The target is a polyketide cyclase from Pseudomonadota.

Target sequence: MGNMNLKIQRDFDFPIARVWDVLGDFGNIGWGAPGIQVDQIGTGPGMTRRLHMPGMEPIDEVLEAIDHSARRFSYTIPRGMPMPITNYRAEVELESLGDDRCRVHWGAVGDATGDFTGEQAAEILNGAYAQMLDALNAHLSQG

Starting minibinder: PIDLSRLATGGIEKIYNRVLERIEEAESKEEAIAFLEYMIDEVEEYARENGDNSPEIRLLLKMLRRLLEYVRQ

Folding the sequences together gives this model.
Amino acid sequence: MGNMNLKIQRDFDFPIARVWDVLGDFGNIGWGAPGIQVDQIGTGPGMTRRLHMPGMEPIDEVLEAIDHSARRFSYTIPRGMPMPITNYRAEVELESLGDDRCRVHWGAVGDATGDFTGEQAAEILNGAYAQMLDALNAHLSQG
Amino acid sequence: PIDLSRLATGGIEKIYNRVLERIEEAESKEEAIAFLEYMIDEVEEYARENGDNSPEIRLLLKMLRRLLEYVRQ
Repeated sequence: MGNMNLKIQRDFDFPIARVWDVLGDFGNIGWGAPGIQVDQIGTGPGMTRRLHMPGMEPIDEVLEAIDHSARRFSYTIPRGMPMPITNYRAEVELESLGDDRCRVHWGAVGDATGDFTGEQAAEILNGAYAQMLDALNAHLSQG
Repeated sequence: PIDLSRLATGGIEKIYNRVLERIEEAESKEEAIAFLEYMIDEVEEYARENGDNSPEIRLLLKMLRRLLEYVRQ
């Protein structure tokens, strides 16, 4: 296990199936990456969502595994990771809290790079995760 | 207007995206460069004035400097 570890959770006031319809559609990340060109390469495990940001090489996020019945998926970022982390692997899992609520669990491991410690890299990742979950909530609230 | 007070709370992606939007609105390469140089100075001054050398600020500055190099070519 690398020196960067993060595990967070957040509750949503939406049925678990609605949240999974968004998160389990791996190639559709526009709700969390507005204004970013995203290419979907392939389908199912092994597929890539490639995010293009001006001035940076593309970010390749690769679906490792997905289980729709357990509402869980894992992914890696083999190329283009903008944060000071290599060997990044993340897992997302949903937990029902009743008919109208659920909990998103989001964890990751990796190795901090550059002059960042594992704790510092995890702090950066935590902020990015919080921002993504805020975007998810906003997206779900619209419709 | 870009709100730097959010840097300590994990807002670097929002700030970077706002910078990208402003770069896309620039009327010239020179205007985009000037804006990026201004933003880097503002982030550095914010960090200095608030005694804040968080890893998020360090990463944001690295990203902005990289973007500046991209725009300059």

All structures here are computed rather than measured, as is every verdict on whether a mutation strengthens, weakens or maintains binding.

## Trial 1: Position 36

What does L36V do to the binder, whose L36 lies in helix 3 without steady target contact?

It is predicted to be harmful, and the model cannot place the variant reliably. Contacts do not explain this, though a smaller side chain might support the fold less well.

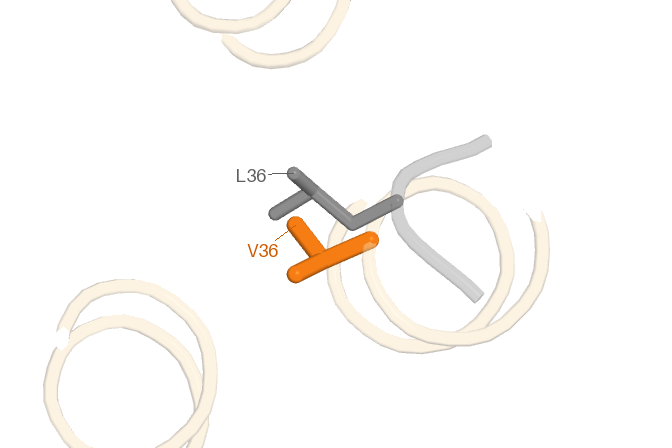
L36V has no target residue near enough to draw; close-ups show old side chains gray, new ones orange and target residues blue. In every panel, a dashed line is a polar contact in that particular model; only those that persist from model to model count as bonds in the text.

## Trial 2: Two basic residues

What comes of K14R+R66S, where K14 in helix 2 rests against the target's Q131 and R66 in helix 4 grazes its G55 and M56?

Predicted affinity falls, and the binding position becomes uncertain. Either mutation could be responsible.

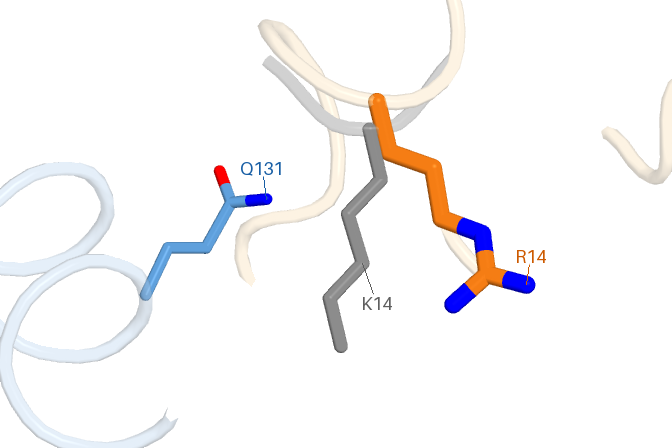
K14R is shown with target Q131.

## Trial 3: Position 20

How does L20V fare, given that L20 in helix 2 lies against the target's P54?

It is predicted to boost binding and is carried forward. V20 keeps the contact, so perhaps a shorter nonpolar side chain fits more comfortably beside the proline ring.

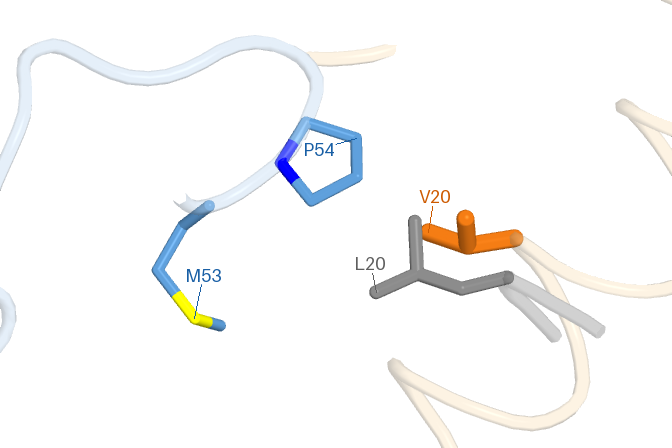
L20V is shown with target M53 and P54.

## Trial 4: Positions 11, 12 and 67

What about G11Q+I12M+L67E, when G11 brushes the target's Q131, I12 has no steady partner and L67 skims the target's P54 and G55?

The variant is much less likely to bind, by the model, than the best design so far, and has no dependable placement. A charge beside the nonpolar P54 may be costly, but that mutation is not tested alone.

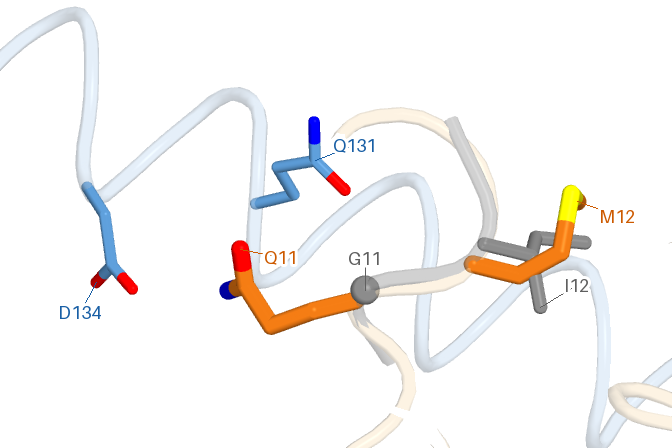
G11Q and I12M, overlaid on the earlier pose, appear with target Q131 and D134.

## Trial 5: Positions 13, 62 and 70

What follows from E13D+K62L+Y70E, with E13 lacking steady contact, K62 against the target's F116 and Y70 against its G55?

Predicted affinity falls sharply, leaving the complex ill defined. Losing the flat tyrosine ring over the glycine is one possible cause among several.

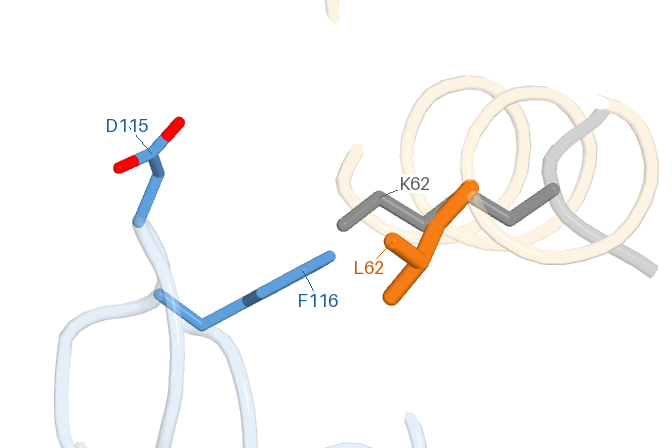
K62L is shown with target D115 and F116.

## Trial 6: Along helix 4

P55 meets the target's F116, Q120, E123 and I124, R58 touches F116 and hydrogen-bonds to Q120 and the D115 backbone, and L67 grazes P54 and G55. What does P55Y+R58M+L67I do?

It is predicted to be very harmful, and no clear binding mode emerges. Methionine cannot reproduce arginine's hydrogen bonds, and tyrosine may crowd the proline's site.

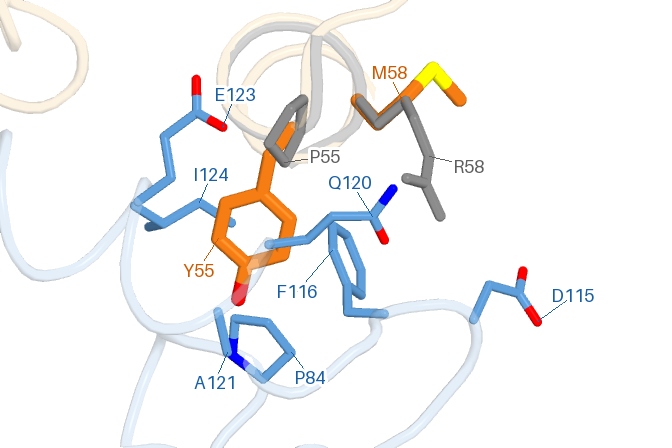
P55Y and R58M, overlaid on the earlier pose, appear with target residues including D115, F116, Q120 and I124.

## Trial 7: Positions 16 and 59

Y16 lies against the target's M53 and M56 and hydrogen-bonds to its P54 backbone, while L59 meets its M83, P84 and I124. How does Y16I+L59F turn out?

The pair is predicted to diminish binding greatly, with no trustworthy docking. Isoleucine lacks tyrosine's hydroxyl, and phenylalanine may be too bulky at 59.

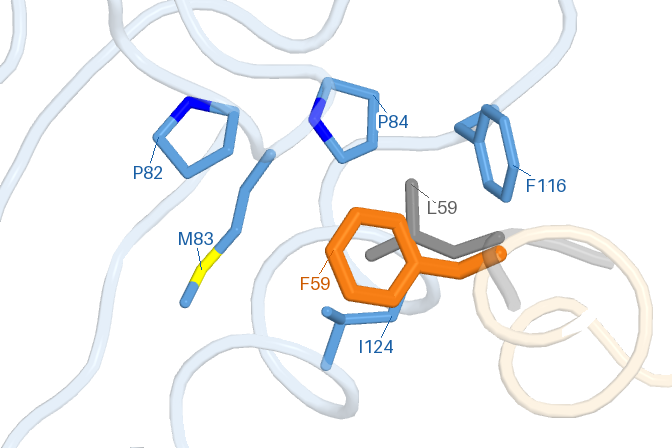
L59F is shown with target residues including M83, P84 and I124.

## Trial 8: Two phenylalanines

What is the effect of E13F+M63F, where E13 has no steady partner and M63 only brushes the target's M56?

Predicted affinity rises greatly, making this the best design so far. F13 nestles against the target's P82, M83, I124 and A128, and F63 against its M56 and P82. The rings probably cover nonpolar surface that was underused, though their contributions cannot be separated.

The binder also shifts. Its I12 reaches the target's I124, and its N17 touches P34 and hydrogen-bonds to Q131. Binder P55 and E56 leave the target's E123, and P55 also leaves I124.

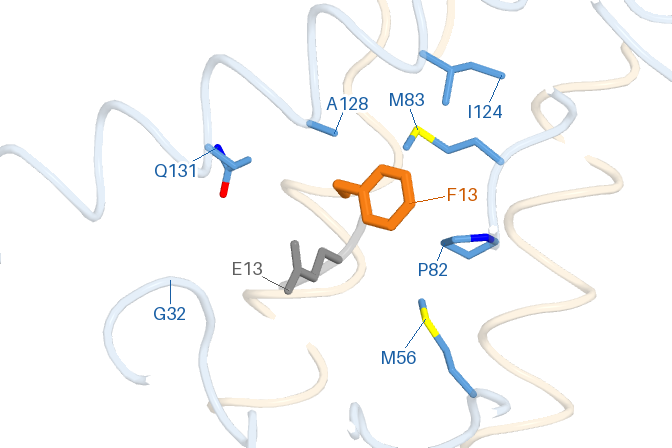
E13F is shown with target residues including P82, M83, I124 and A128.

## Trial 9: Position 24

What happens with E24R, which reverses the charge of a helix 2 residue hydrogen-bonded to the target's G35 backbone?

It is predicted to be strongly harmful. R24 keeps a hydrogen bond there and leans on G35, and binder K14 gains a backbone hydrogen bond to the target's Q131. However, binder N17 and V20 lose the target's P34, and F13 loses A128, suggesting that arginine unseats the helix.

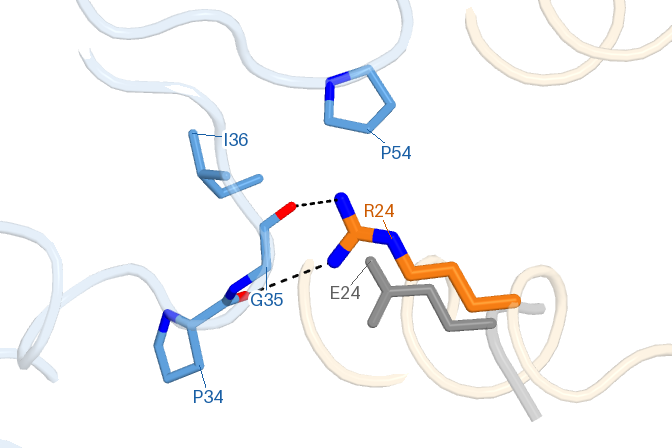
E24R is shown with target P34, G35, I36 and P54.

## Trial 10: Both ends of helix 2

What does F13I+E24Y do, with F13 against the target's P82, M83, I124 and A128, and E24 bonded to its G35 backbone?

By the model, binding becomes far less likely. I13 retains only M83 and A128, while Y24 touches G35 without a hydrogen bond. Binder N17 loses the target's P34, and V20 loses P54. Isoleucine may underfill the ring's site, although Y24 could share the blame.

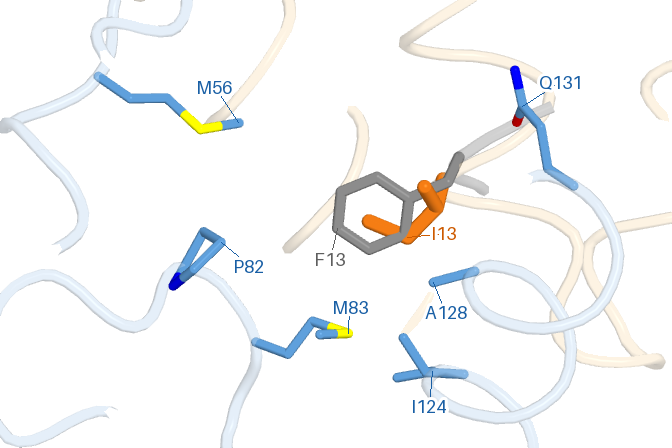
F13I is shown with target residues including P82, M83, I124 and A128.

## Trial 11: Positions 58 and 67

How does R58N+L67F fare, when R58 forms a salt bridge with the target's D115 and L67 rests on its P54?

Predicted affinity falls steeply. N58 has no steady contact, and although F67 stays on P54, binder Y70 loses that proline. The short, neutral asparagine cannot replace the salt bridge, and the new ring may displace Y70.

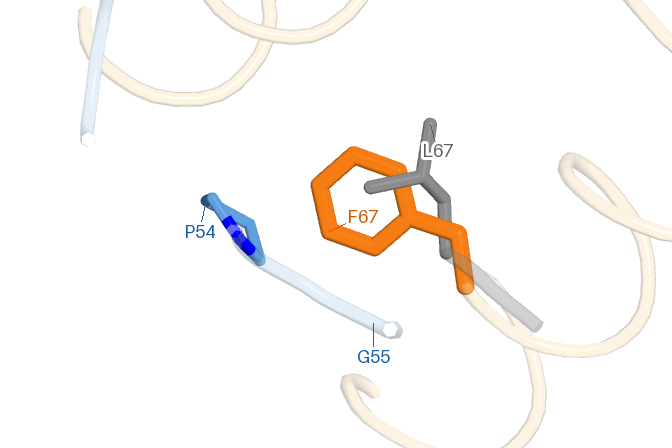
L67F is shown with target P54 and G55.

## Trial 12: Positions 13, 20 and 70

F13 occupies the target's patch around M83, V20 touches its P34 and P54, and Y70 covers its P54 and G55. What comes of F13L+V20I+Y70G?

The combination is predicted to diminish binding severely, and its placement is unreliable. Removing two aromatic rings plausibly sacrifices too much nonpolar contact.

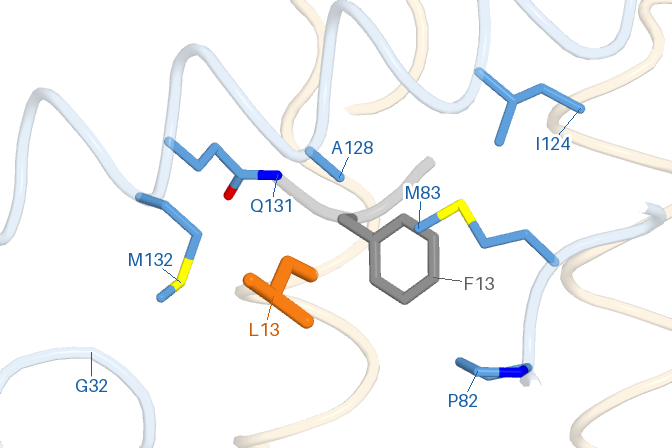
F13L is shown with target residues including P82, M83, I124 and A128.

## Trial 13: Positions 9, 14 and 66

What about T9H+K14Y+R66G, where T9 in helix 1 skims the target's E123, K14 meets its Q131 and R66 lies against its G55?

The set is predicted to be helpful, and all three mutations are kept. H9 still skims E123, Y14 rests on Q131, and G66 only grazes G55. Binder F13 gains the target's M53, and R18 gains a hydrogen bond to Q131. Helix 2 may sit better, but no single mutation can be credited.

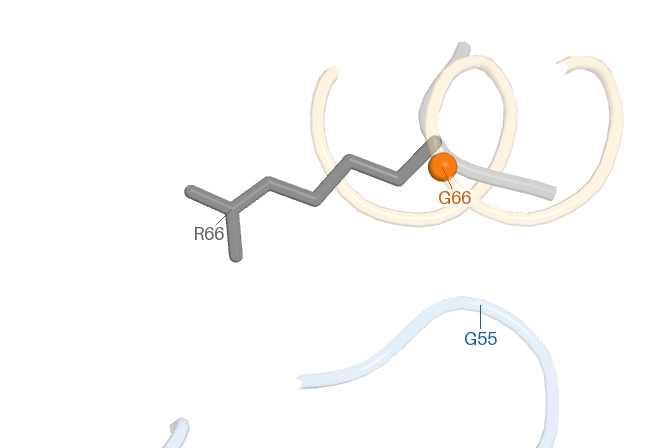
R66G is shown with target G55.

## Trial 14: Three larger side chains

What does V20F+L59Y+G66T do, with V20 on the target's P34, L59 on its F116 and G66 just reaching its G55?

The variant is far less likely to bind, by the model, and finds no convincing position. Crowding is a plausible cause, consistent with the earlier preference for valine over leucine at 20.

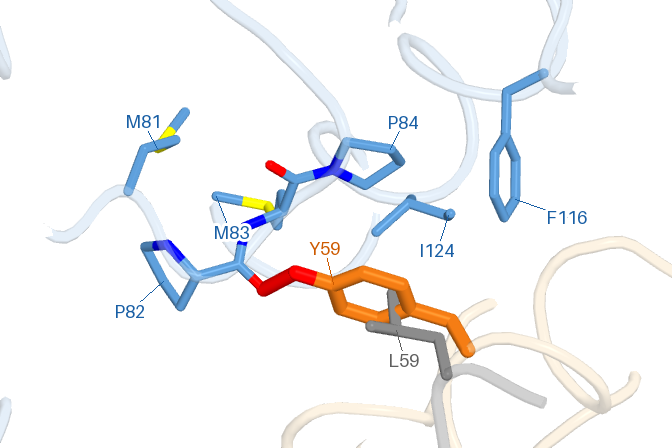
L59Y is shown with target residues including M83, P84, F116 and I124.

## Trial 15: Positions 24, 66 and 70

How does E24I+G66S+Y70L turn out, when E24 lightly touches the target's P34 and G35, G66 brushes its G55, and Y70 covers its P54 and G55?

Predicted affinity falls markedly, and the arrangement is uncertain. Every variant lacking Y70 fares poorly, hinting that its ring matters, but each carries other mutations.

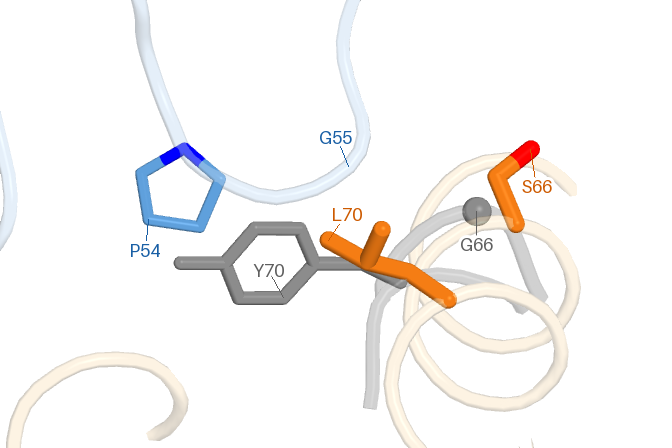
Y70L and G66S, overlaid on the earlier pose, appear with target P54 and G55.

## Trial 16: Position 18

What is the effect of R18H, given that R18 in helix 2 hydrogen-bonds to the target's Q131?

It is predicted to be very harmful. H18 makes no steady contact, binder F13 loses the target's M53, and N17 and V20 lose its P34. Histidine is probably too short to hold Q131, loosening the helix.

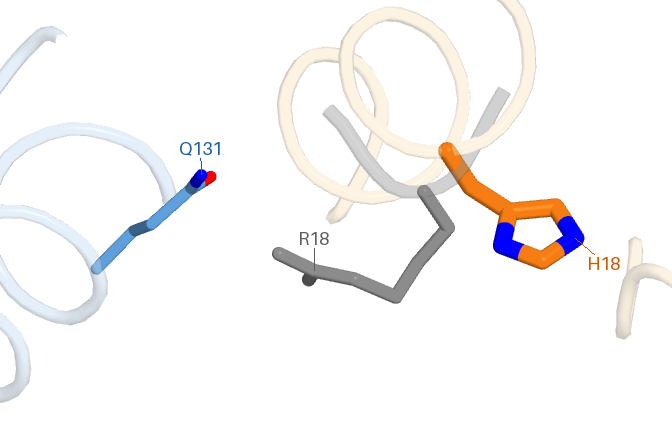
R18H is shown with target Q131.

## What the target wants

The best design overall, from trial 13, carries T9H+F13's parent change E13F, together with K14Y+L20V+M63F+R66G. It has a confidently modelled interface and is predicted to bind far better than the start.

Final sequence: PIDLSRLAHGGIFYIYNRVVERIEEAESKEEAIAFLEYMIDEVEEYARENGDNSPEIRLLLKFLRGLLEYVRQ

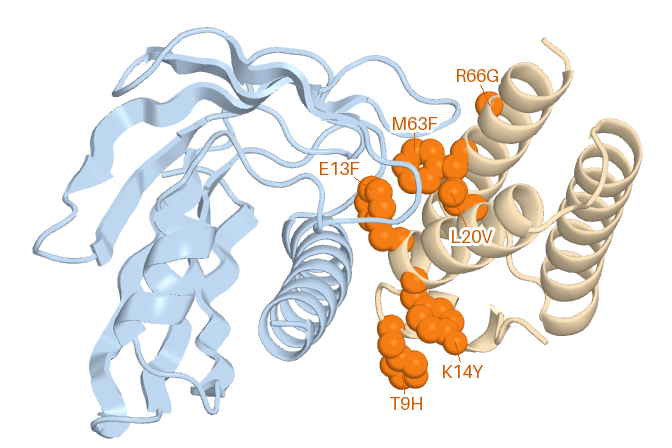
The final complex shows the target in pale blue and the binder in pale orange, with mutated side chains as orange spheres.

The predictions favor a nonpolar core on binder helices 2 and 4, with aromatic F13, Y16 and F63 covering the target's M53, M56, P82 and M83. A compact V20 suits the target's P34, L67 and Y70 cover its P54, and P55 and L59 meet its F116.

Around this core, they favor polar partners: N17 and the long R18 hydrogen-bonding to the target's Q131, with Y14 alongside, and R58 pairing with its D115.

They disfavor histidine at 18, arginine at 24 and valine at 36, even though that last position lies outside the interface. Less certainly, because the mutations come in groups, they argue against losing the rings at 13, 16 or 70, removing R58, or adding bulk at 20 or 59.